Fitting a nanobody to a Vulcanisaeta methyltransferase

This site on a SAM-dependent methyltransferase from Vulcanisaeta poses a mixed chemical problem. A helix displays aromatic, charged and hydroxyl-bearing side chains beside a loop and a strand with accessible backbone. A binder must cover the oily surfaces while replacing the water it strips from the polar groups.

The target sequence, possibly one domain of the protein: MIRVGKELSNEVPKLYVIGLGPGDPGLITVMGAEVLRKVKLVFIPYSTSSNRSLAYTIVSKYIGPDTQVVFLGFPMVKEPSKEVLMGGNARAICDGLRRYGSAAFVVLGDSSLYSTFYRIKPFIDCDYEP

The starting nanobody: EVQLVESGGGVVQPGGSLRLSCAASGSVSDVIAMAWYRQAPGKQRELVALIIDEGNTYSADSVKGRFTISRVNAKDTVYLQMNSLRPEDTALYYCYMRIPRGPLYNGYWGQGTLVTVSS

Structure prediction before any mutation:
């Protein structure tokens, strides 16, 4: 489970990393739910159509109908040829943060040897607060 | 561009049934979610039911067991079967679909179809 970052000044964009729990919508934290209700942009990483749909199902309970959603392809197997996608994903995150000021990055599940956000963090080269 | 066209609204007695339908104009791909919202006079628009591209559904507690949402992906069409209607179900019902526009999945709204439940 990834905790929500602290809010700082209005001049620095915020990227909230929110865990969705193991797939039960009732297991999201109160703080995560509050963030989802207030942000105007949500990034949803996925590796299959099934986990994309599951993540969206959970997120949809908390976001409004006008909240923007961006799905980011994250291959399940870490291969050099597929790491190119992280550059594009990171650019989408930076563009979204620049446009909306804050966004949520949601992660399905709370146990992994490698966190989903950790895989893309090295490619994010814009200023933001977690 | 994409237009959502609703139909099936009308006047019905308490205990009656209605079936709402909504179709997207043209052929759209990758509609991840389809939903019905409603807005009663003086109230905020509220989610009634939602269906995801893999068939998972959600319904508001106030309509659970009475309303059933379904979709036909080949026609980009969503339905709401409304049974055991009550006066408090009176509202303008809006179709909603989340459809890709570039990297964003934007929400699109229909114009609304009026459902009136009265004796």
């Amino acid at each position: 489970m990834i905790r929500v970052g602290k809010e700082l000044s209005n001049e620095v964009p915020k990227l909230y990393v929110i865990g969705l729990g193991p797939g039960d919508p009732g297991l999201i934290t109160v703080m995560g739910a509050e963030v989802l209700r207030k942000v105007k942009l949500v990034f949803i990483p996925y590796s299959t159509s099934s986990n994309r749909s599951l993540a969206y199902t959970i997120v949809s309970k908390y976001i409004g109908p006008d909240t923007q959603v961006v799905f980011l392809g994250f291959p399940m197997v870490k291969e050099p040829s597929k790491e190119v996608l992280m550059g594009g994903n990171a650019r989408a995150i930076c563009d979204g943060l620049r446009r909306y000021g804050s966004a949520a990055f949601v992660v399905l599940g709370d146990s992994s040897l490698y966190s989903t956000f950790y895989r893309i963090k090295p490619f994010i080269d814009c200023d933001y607060e977690p | 561009e994409v237009q959502l066209v609703e139909s099936g609204g009308g006047v019905v007695q308490p205990g009656g049934s209605l079936r709402l339908s909504c179709a997207a104009s043209g052929s759209v791909s990758d509609v991840i979610a389809m939903a019905w919202y409603r807005q009663a006079p003086g109230k905020q628009r509220e989610l009634v039911a939602l269906i995801i591209d893999e068939g998972n559904t959600y319904s508001a507690d106030s309509v659970k067991g009475r309303f059933t949402i379904s979709r036909v992906n080949a026609k980009d069409t969503v339905y709401l079967q409304m049974n055991s209607l009550r006066p408090e179900d009176t509202a303008l019902y809006y179709c909603y679909m989340r459809i890709p526009r570039g990297p964003l999945y934007n929400g699109y709204w229909g114009q609304g179809t009026l459902v009136t439940v009265s004796s």

All structures and binding outcomes here are computed predictions, and none is measured. Residues are numbered sequentially along each chain, without an antibody numbering scheme. Mutations are always in the binder, and each mutant is compared with the parent sequence, the best design up to that point.

What does Y105M do in CDR3? It ranks worse. The binder's Y105 pairs its backbone with target V69 and rests on target F71. Methionine touches V69 but gives up both interactions, suggesting that the ring helps seat the loop along the strand.

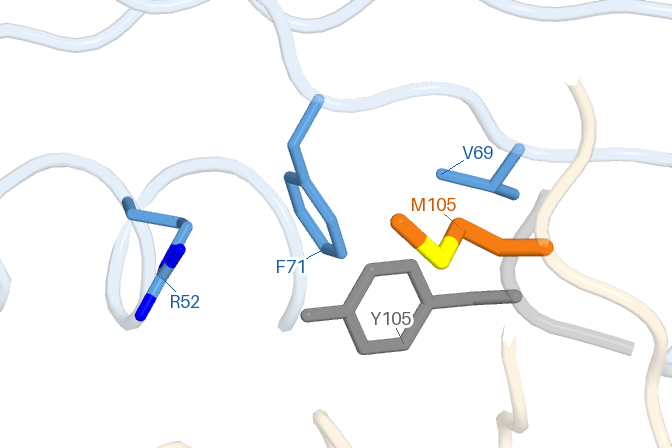
Y105M near target R52, V69 and F71, with the old side chain gray, the new one orange and the target blue. Dashes in these pictures mark polar contacts in a single prediction; the discussion ignores those that don't recur across predictions.

What about N106S, next door? This is predicted to boost binding, and the mutant becomes the parent sequence. Asparagine only grazes target Q68, whereas the smaller serine hydrogen-bonds to it, perhaps because its hydroxyl sits at a suitable distance. The binder's Y105 also gains packing against target V69.

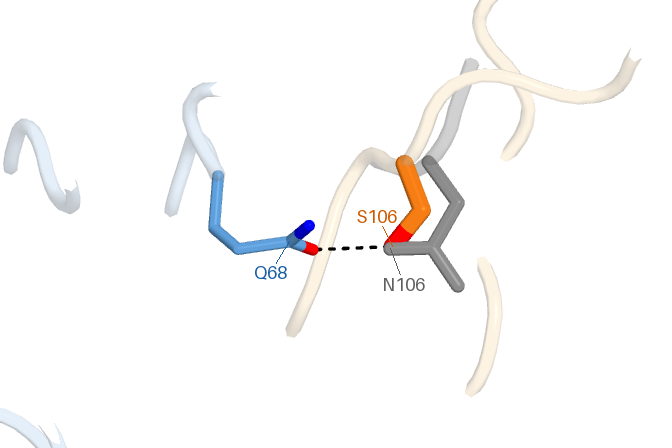
N106S beside target Q68.

How does I52H fare in CDR2? Predicted affinity is lower. Histidine lies against target Y56 and T57, as isoleucine does, and adds a hydrogen bond to T57. These contacts do not explain the decline, and isoleucine stays.

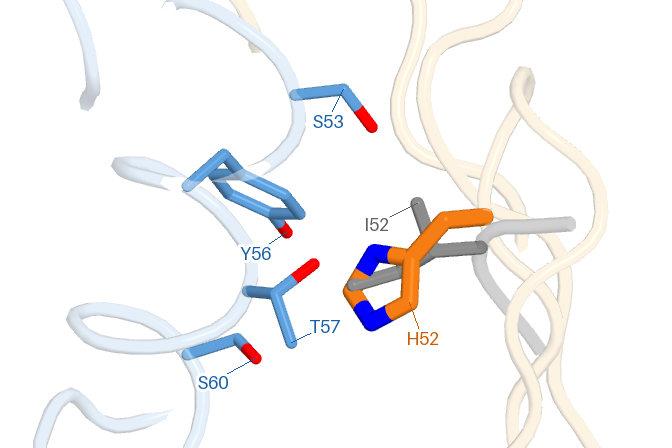
I52H with target S53, Y56, T57 and S60.

Does L104I, in CDR3, matter? It is predicted to be harmless, with no clear gain, so the parent sequence stands. Isoleucine keeps leucine's contact with target Q68 and adds one with V70. Either branched hydrocarbon appears to suit this stretch of strand.

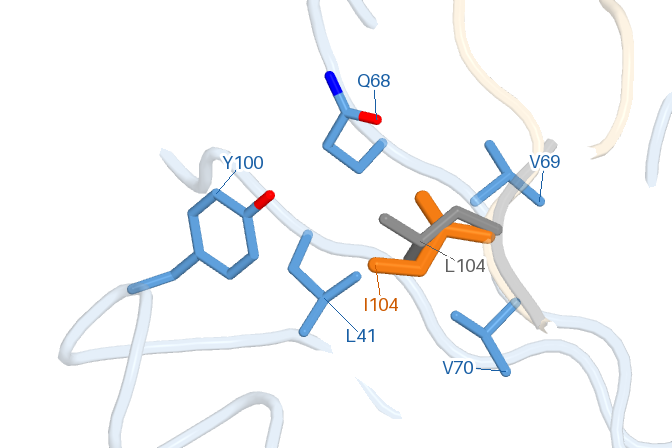
L104I with target L41, Q68, V69, V70 and Y100.

What happens with D30Y + P103W, in CDR1 and CDR3? The pair ranks far worse. Aspartate's salt bridge to target R52 disappears, and tyrosine finds no stable partner. Tryptophan leans on target V70, which proline only brushes, while the binder's Y37 leaves target P65. Either mutation could be responsible.

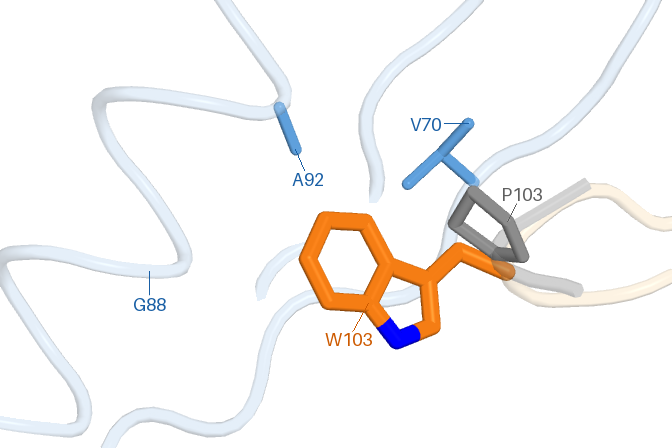
P103W with target V70, G88 and A92.

How does I52G compare? Predicted affinity is about the same, and the mutation is not kept. Glycine gives up isoleucine's packing on target Y56 and T57, but the binder's D53 and E54 gain hydrogen bonds to target S53 and S49, respectively. These polar contacts may offset the lost hydrocarbon.

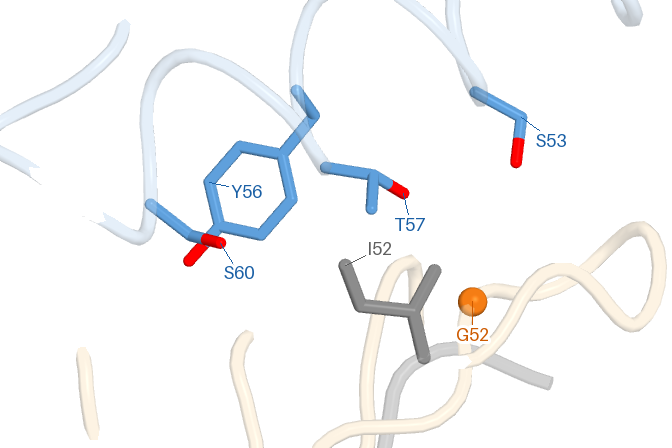
I52G with target S53, Y56, T57 and S60.

What comes of Y96I + Y105L, both in CDR3? The mutant ranks about level with the parent sequence, which stays. I96 still touches target P65 but cannot make tyrosine's hydrogen bond to its backbone. L105 loses a hydrogen bond to target R52 yet preserves the backbone pairing with V69 and the packing on V69 and F71. An aromatic ring thus seems dispensable at 105, at least in this combination.

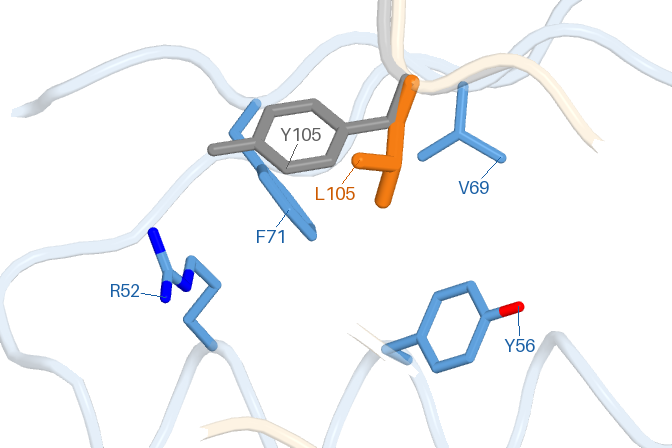
Y105L with target R52, Y56, V69 and F71.

What is the effect of L104P? It is predicted to diminish binding sharply. Leucine rests against target Q68, but with proline no reliable bound arrangement emerges. Proline restricts the backbone and lacks an amide hydrogen, so it may distort the loop just where the binder's Y105 pairs with the strand.

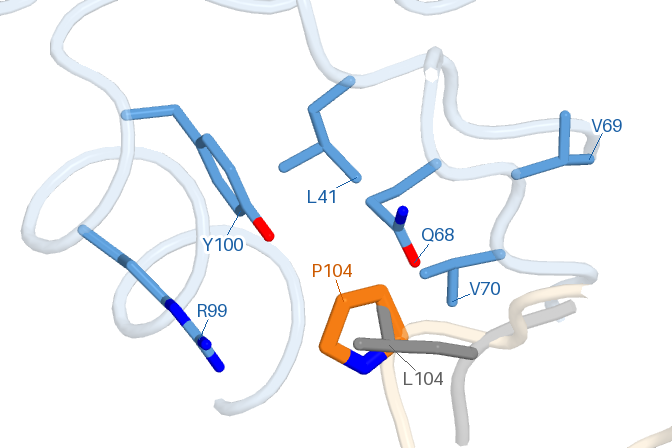
L104P with target L41, Q68, V69, V70, R99 and Y100.

And G107W, further along CDR3? This ranks far worse. Glycine lies just within reach of target P65, and the tryptophan mutant cannot be placed on the target with confidence. The large ring may lack room, or the loop may need a bend that glycine allows.

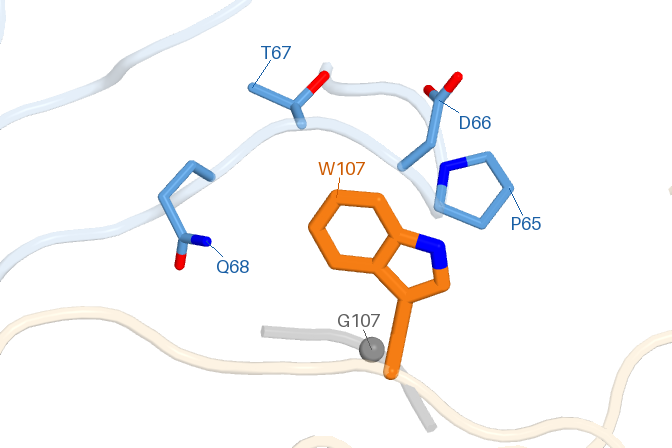
G107W with target P65, D66, T67 and Q68.

How does L104M + S106L perform? Predicted affinity is much lower. M104 trades contact with target Q68 for V70 and Y100, while L106 cannot replace serine's hydrogen bond to Q68. The binder's Y105 also stops packing on target V69. Weaker engagement of Q68 is a plausible cause, though the mutations cannot be judged separately.

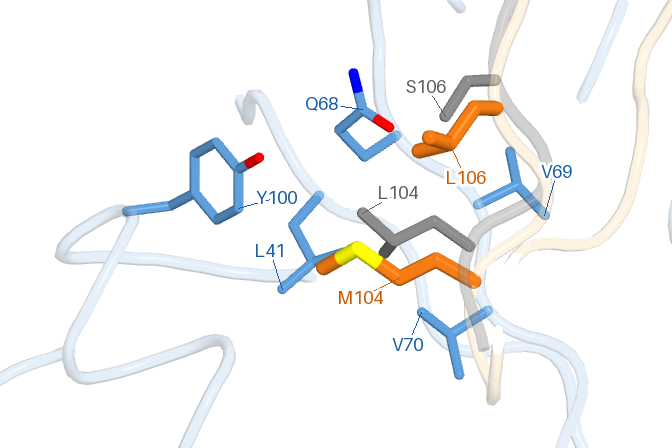
L104M + S106L with target L41, Q68, V69, V70 and Y100.

What does I32F + L104I bring to CDR1 and CDR3? The pair is predicted to be helpful, and both mutations enter the parent sequence. F32 keeps isoleucine's contacts with target Y56 and F71 and extends to R52, while I104 stays on Q68. Since L104I alone changes little, the likelier contributor is phenylalanine, whose flat ring suits aromatic and arginine neighbors. Elsewhere, the binder's L50 settles on target Y56 and T57, and its Y37 switches from target P65 to the S60 backbone. The binder's D30 loses its salt bridge, which therefore seems inessential.

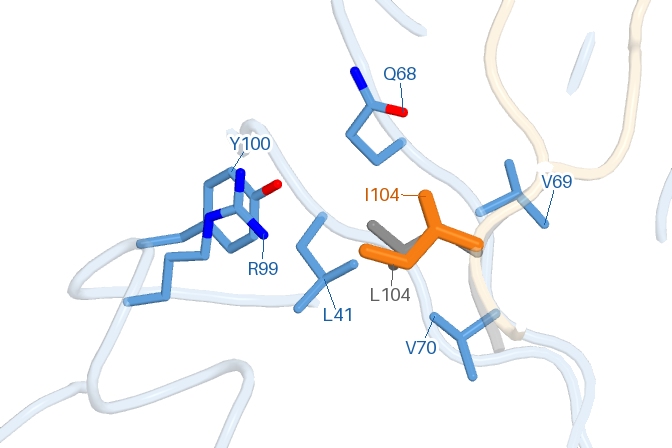
L104I with target L41, Q68, V69, V70, R99 and Y100.

Where does R98S, in CDR3, leave the design? It ranks far worse. Arginine lies against target Y56 and hydrogen-bonds to both that residue and the T67 backbone, linking helix and loop. Serine appears too short for this span and scarcely reaches Y56. A new hydrogen bond from the binder's Y96 to target Y56 does not make up the difference.

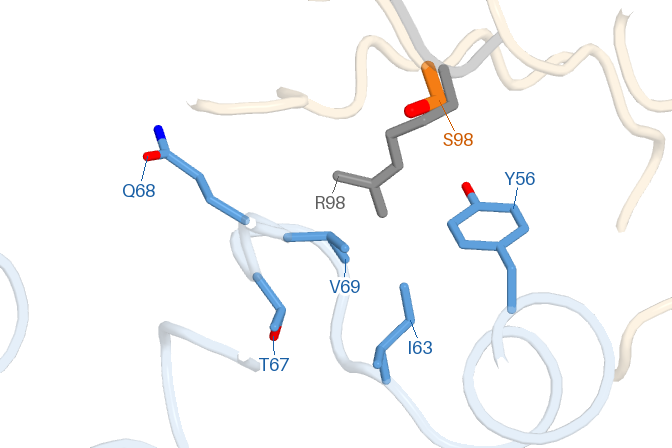
R98S with target Y56, I63, T67, Q68 and V69.

What follows from S106D? The mutation is predicted to be very harmful. Aspartate makes only glancing contact with target Q68, so serine's hydrogen bond is lost, as is the packing of the binder's Y105 on target V69. Polarity alone seems insufficient here, since asparagine also misses that bond.

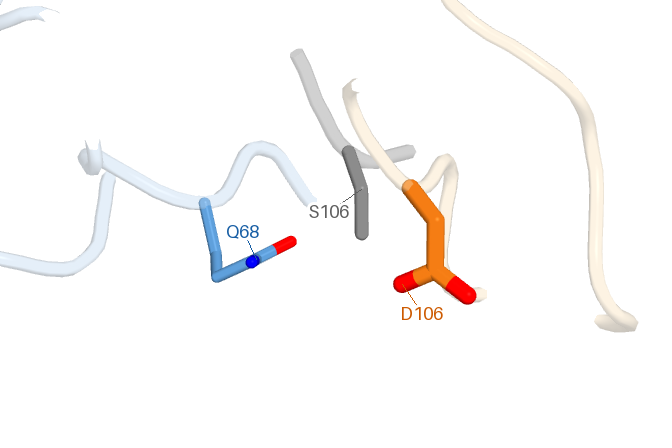
S106D beside target Q68.

How does I52H + Y96M + P103I turn out across CDR2 and CDR3? It ranks better, and all three mutations are carried forward. The binder's I52 now rests only on target S53, whereas histidine covers S53 and Y56 and hydrogen-bonds to T57 and the S53 backbone. Positions 96 and 103 touch the target only lightly, before and after. The binder's framework R45 gains a hydrogen bond to the backbone of target I63 and packs on P65. Because I52H alone ranks worse in an earlier parent sequence, its value may depend on its surroundings, and no single mutation can take the credit.

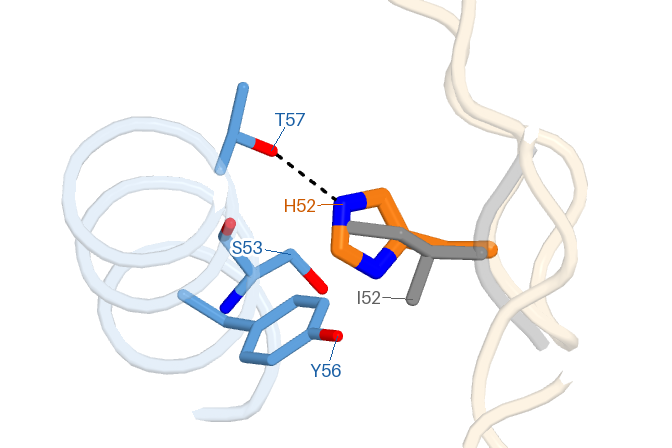
I52H with target S53, Y56 and T57.

What does I103V + Y105R do in CDR3? Predicted affinity falls, and neither mutation is kept. Valine, like isoleucine, only skims the target. R105 retains the backbone pairing with target V69 and contact with F71 but no longer packs on V69. A charged side chain may fit this oily patch less well, although valine could share the blame.

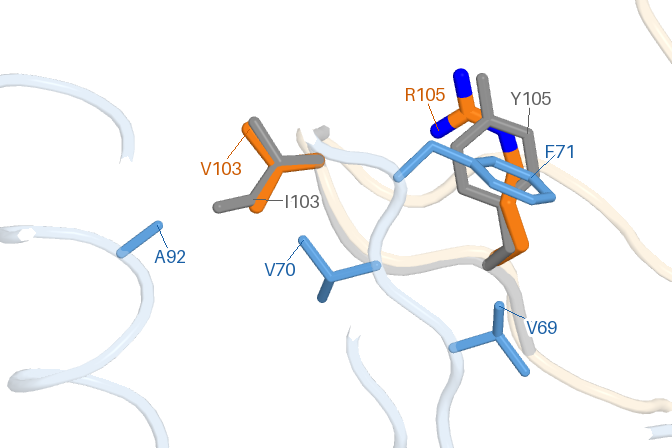
I103V + Y105R with target V69, V70, F71 and A92.

What about F32W + N56Y + I104G, one in each CDR? This combination is predicted to diminish binding. W32 meets the same target residues as phenylalanine, and the binder's new Y56, like its asparagine, hardly touches the helix. G104 gives up packing on target Q68. The binder's A33 and L47 also lose contact with target Y56 and K61, respectively, and its H52 loses the bond to the target S53 backbone. These losses may outweigh new contacts along the strand, but the cause is not isolated.

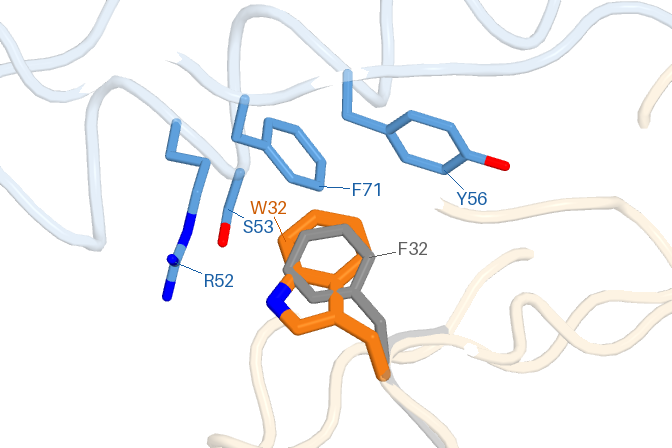
F32W with target R52, S53, Y56 and F71.

The best design overall carries I32F + I52H + Y96M + P103I + L104I + N106S. It ranks far better than the starting nanobody, and its interface is modelled with confidence.

Its sequence: EVQLVESGGGVVQPGGSLRLSCAASGSVSDVFAMAWYRQAPGKQRELVALIHDEGNTYSADSVKGRFTISRVNAKDTVYLQMNSLRPEDTALYYCMMRIPRGIIYSGYWGQGTLVTVSS

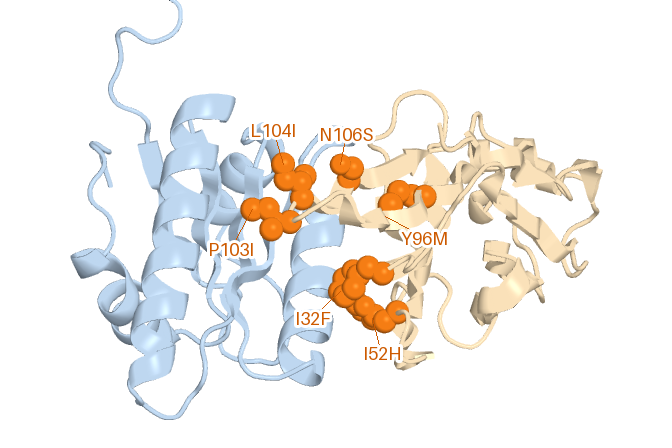
The whole final complex, with the target pale blue, the binder pale orange and the side chains that differ from the start shown as orange spheres.

On the target's helix, the predictions favor surrounding Y56. Arginine at binder position 98 supplies the reach and hydrogen-bond donors to link that tyrosine to the T67 backbone, and phenylalanine at 32 appears to suit the patch it forms with R52 and F71. Histidine at 52 engages target S53 and T57, but is favored only in combination. The binder's framework Y37, R45 and W109 add hydrogen bonds to backbone around target S60 to P65.

Along the strand, the predictions favor a branched hydrocarbon at binder position 104, a side chain such as tyrosine at 105 that covers target V69 and F71 while preserving backbone pairing, serine at 106 to bond with target Q68, and glycine at 107. They argue against proline at 104, methionine at 105, aspartate at 106, tryptophan at 107 and cutting the arginine at 98 back to serine.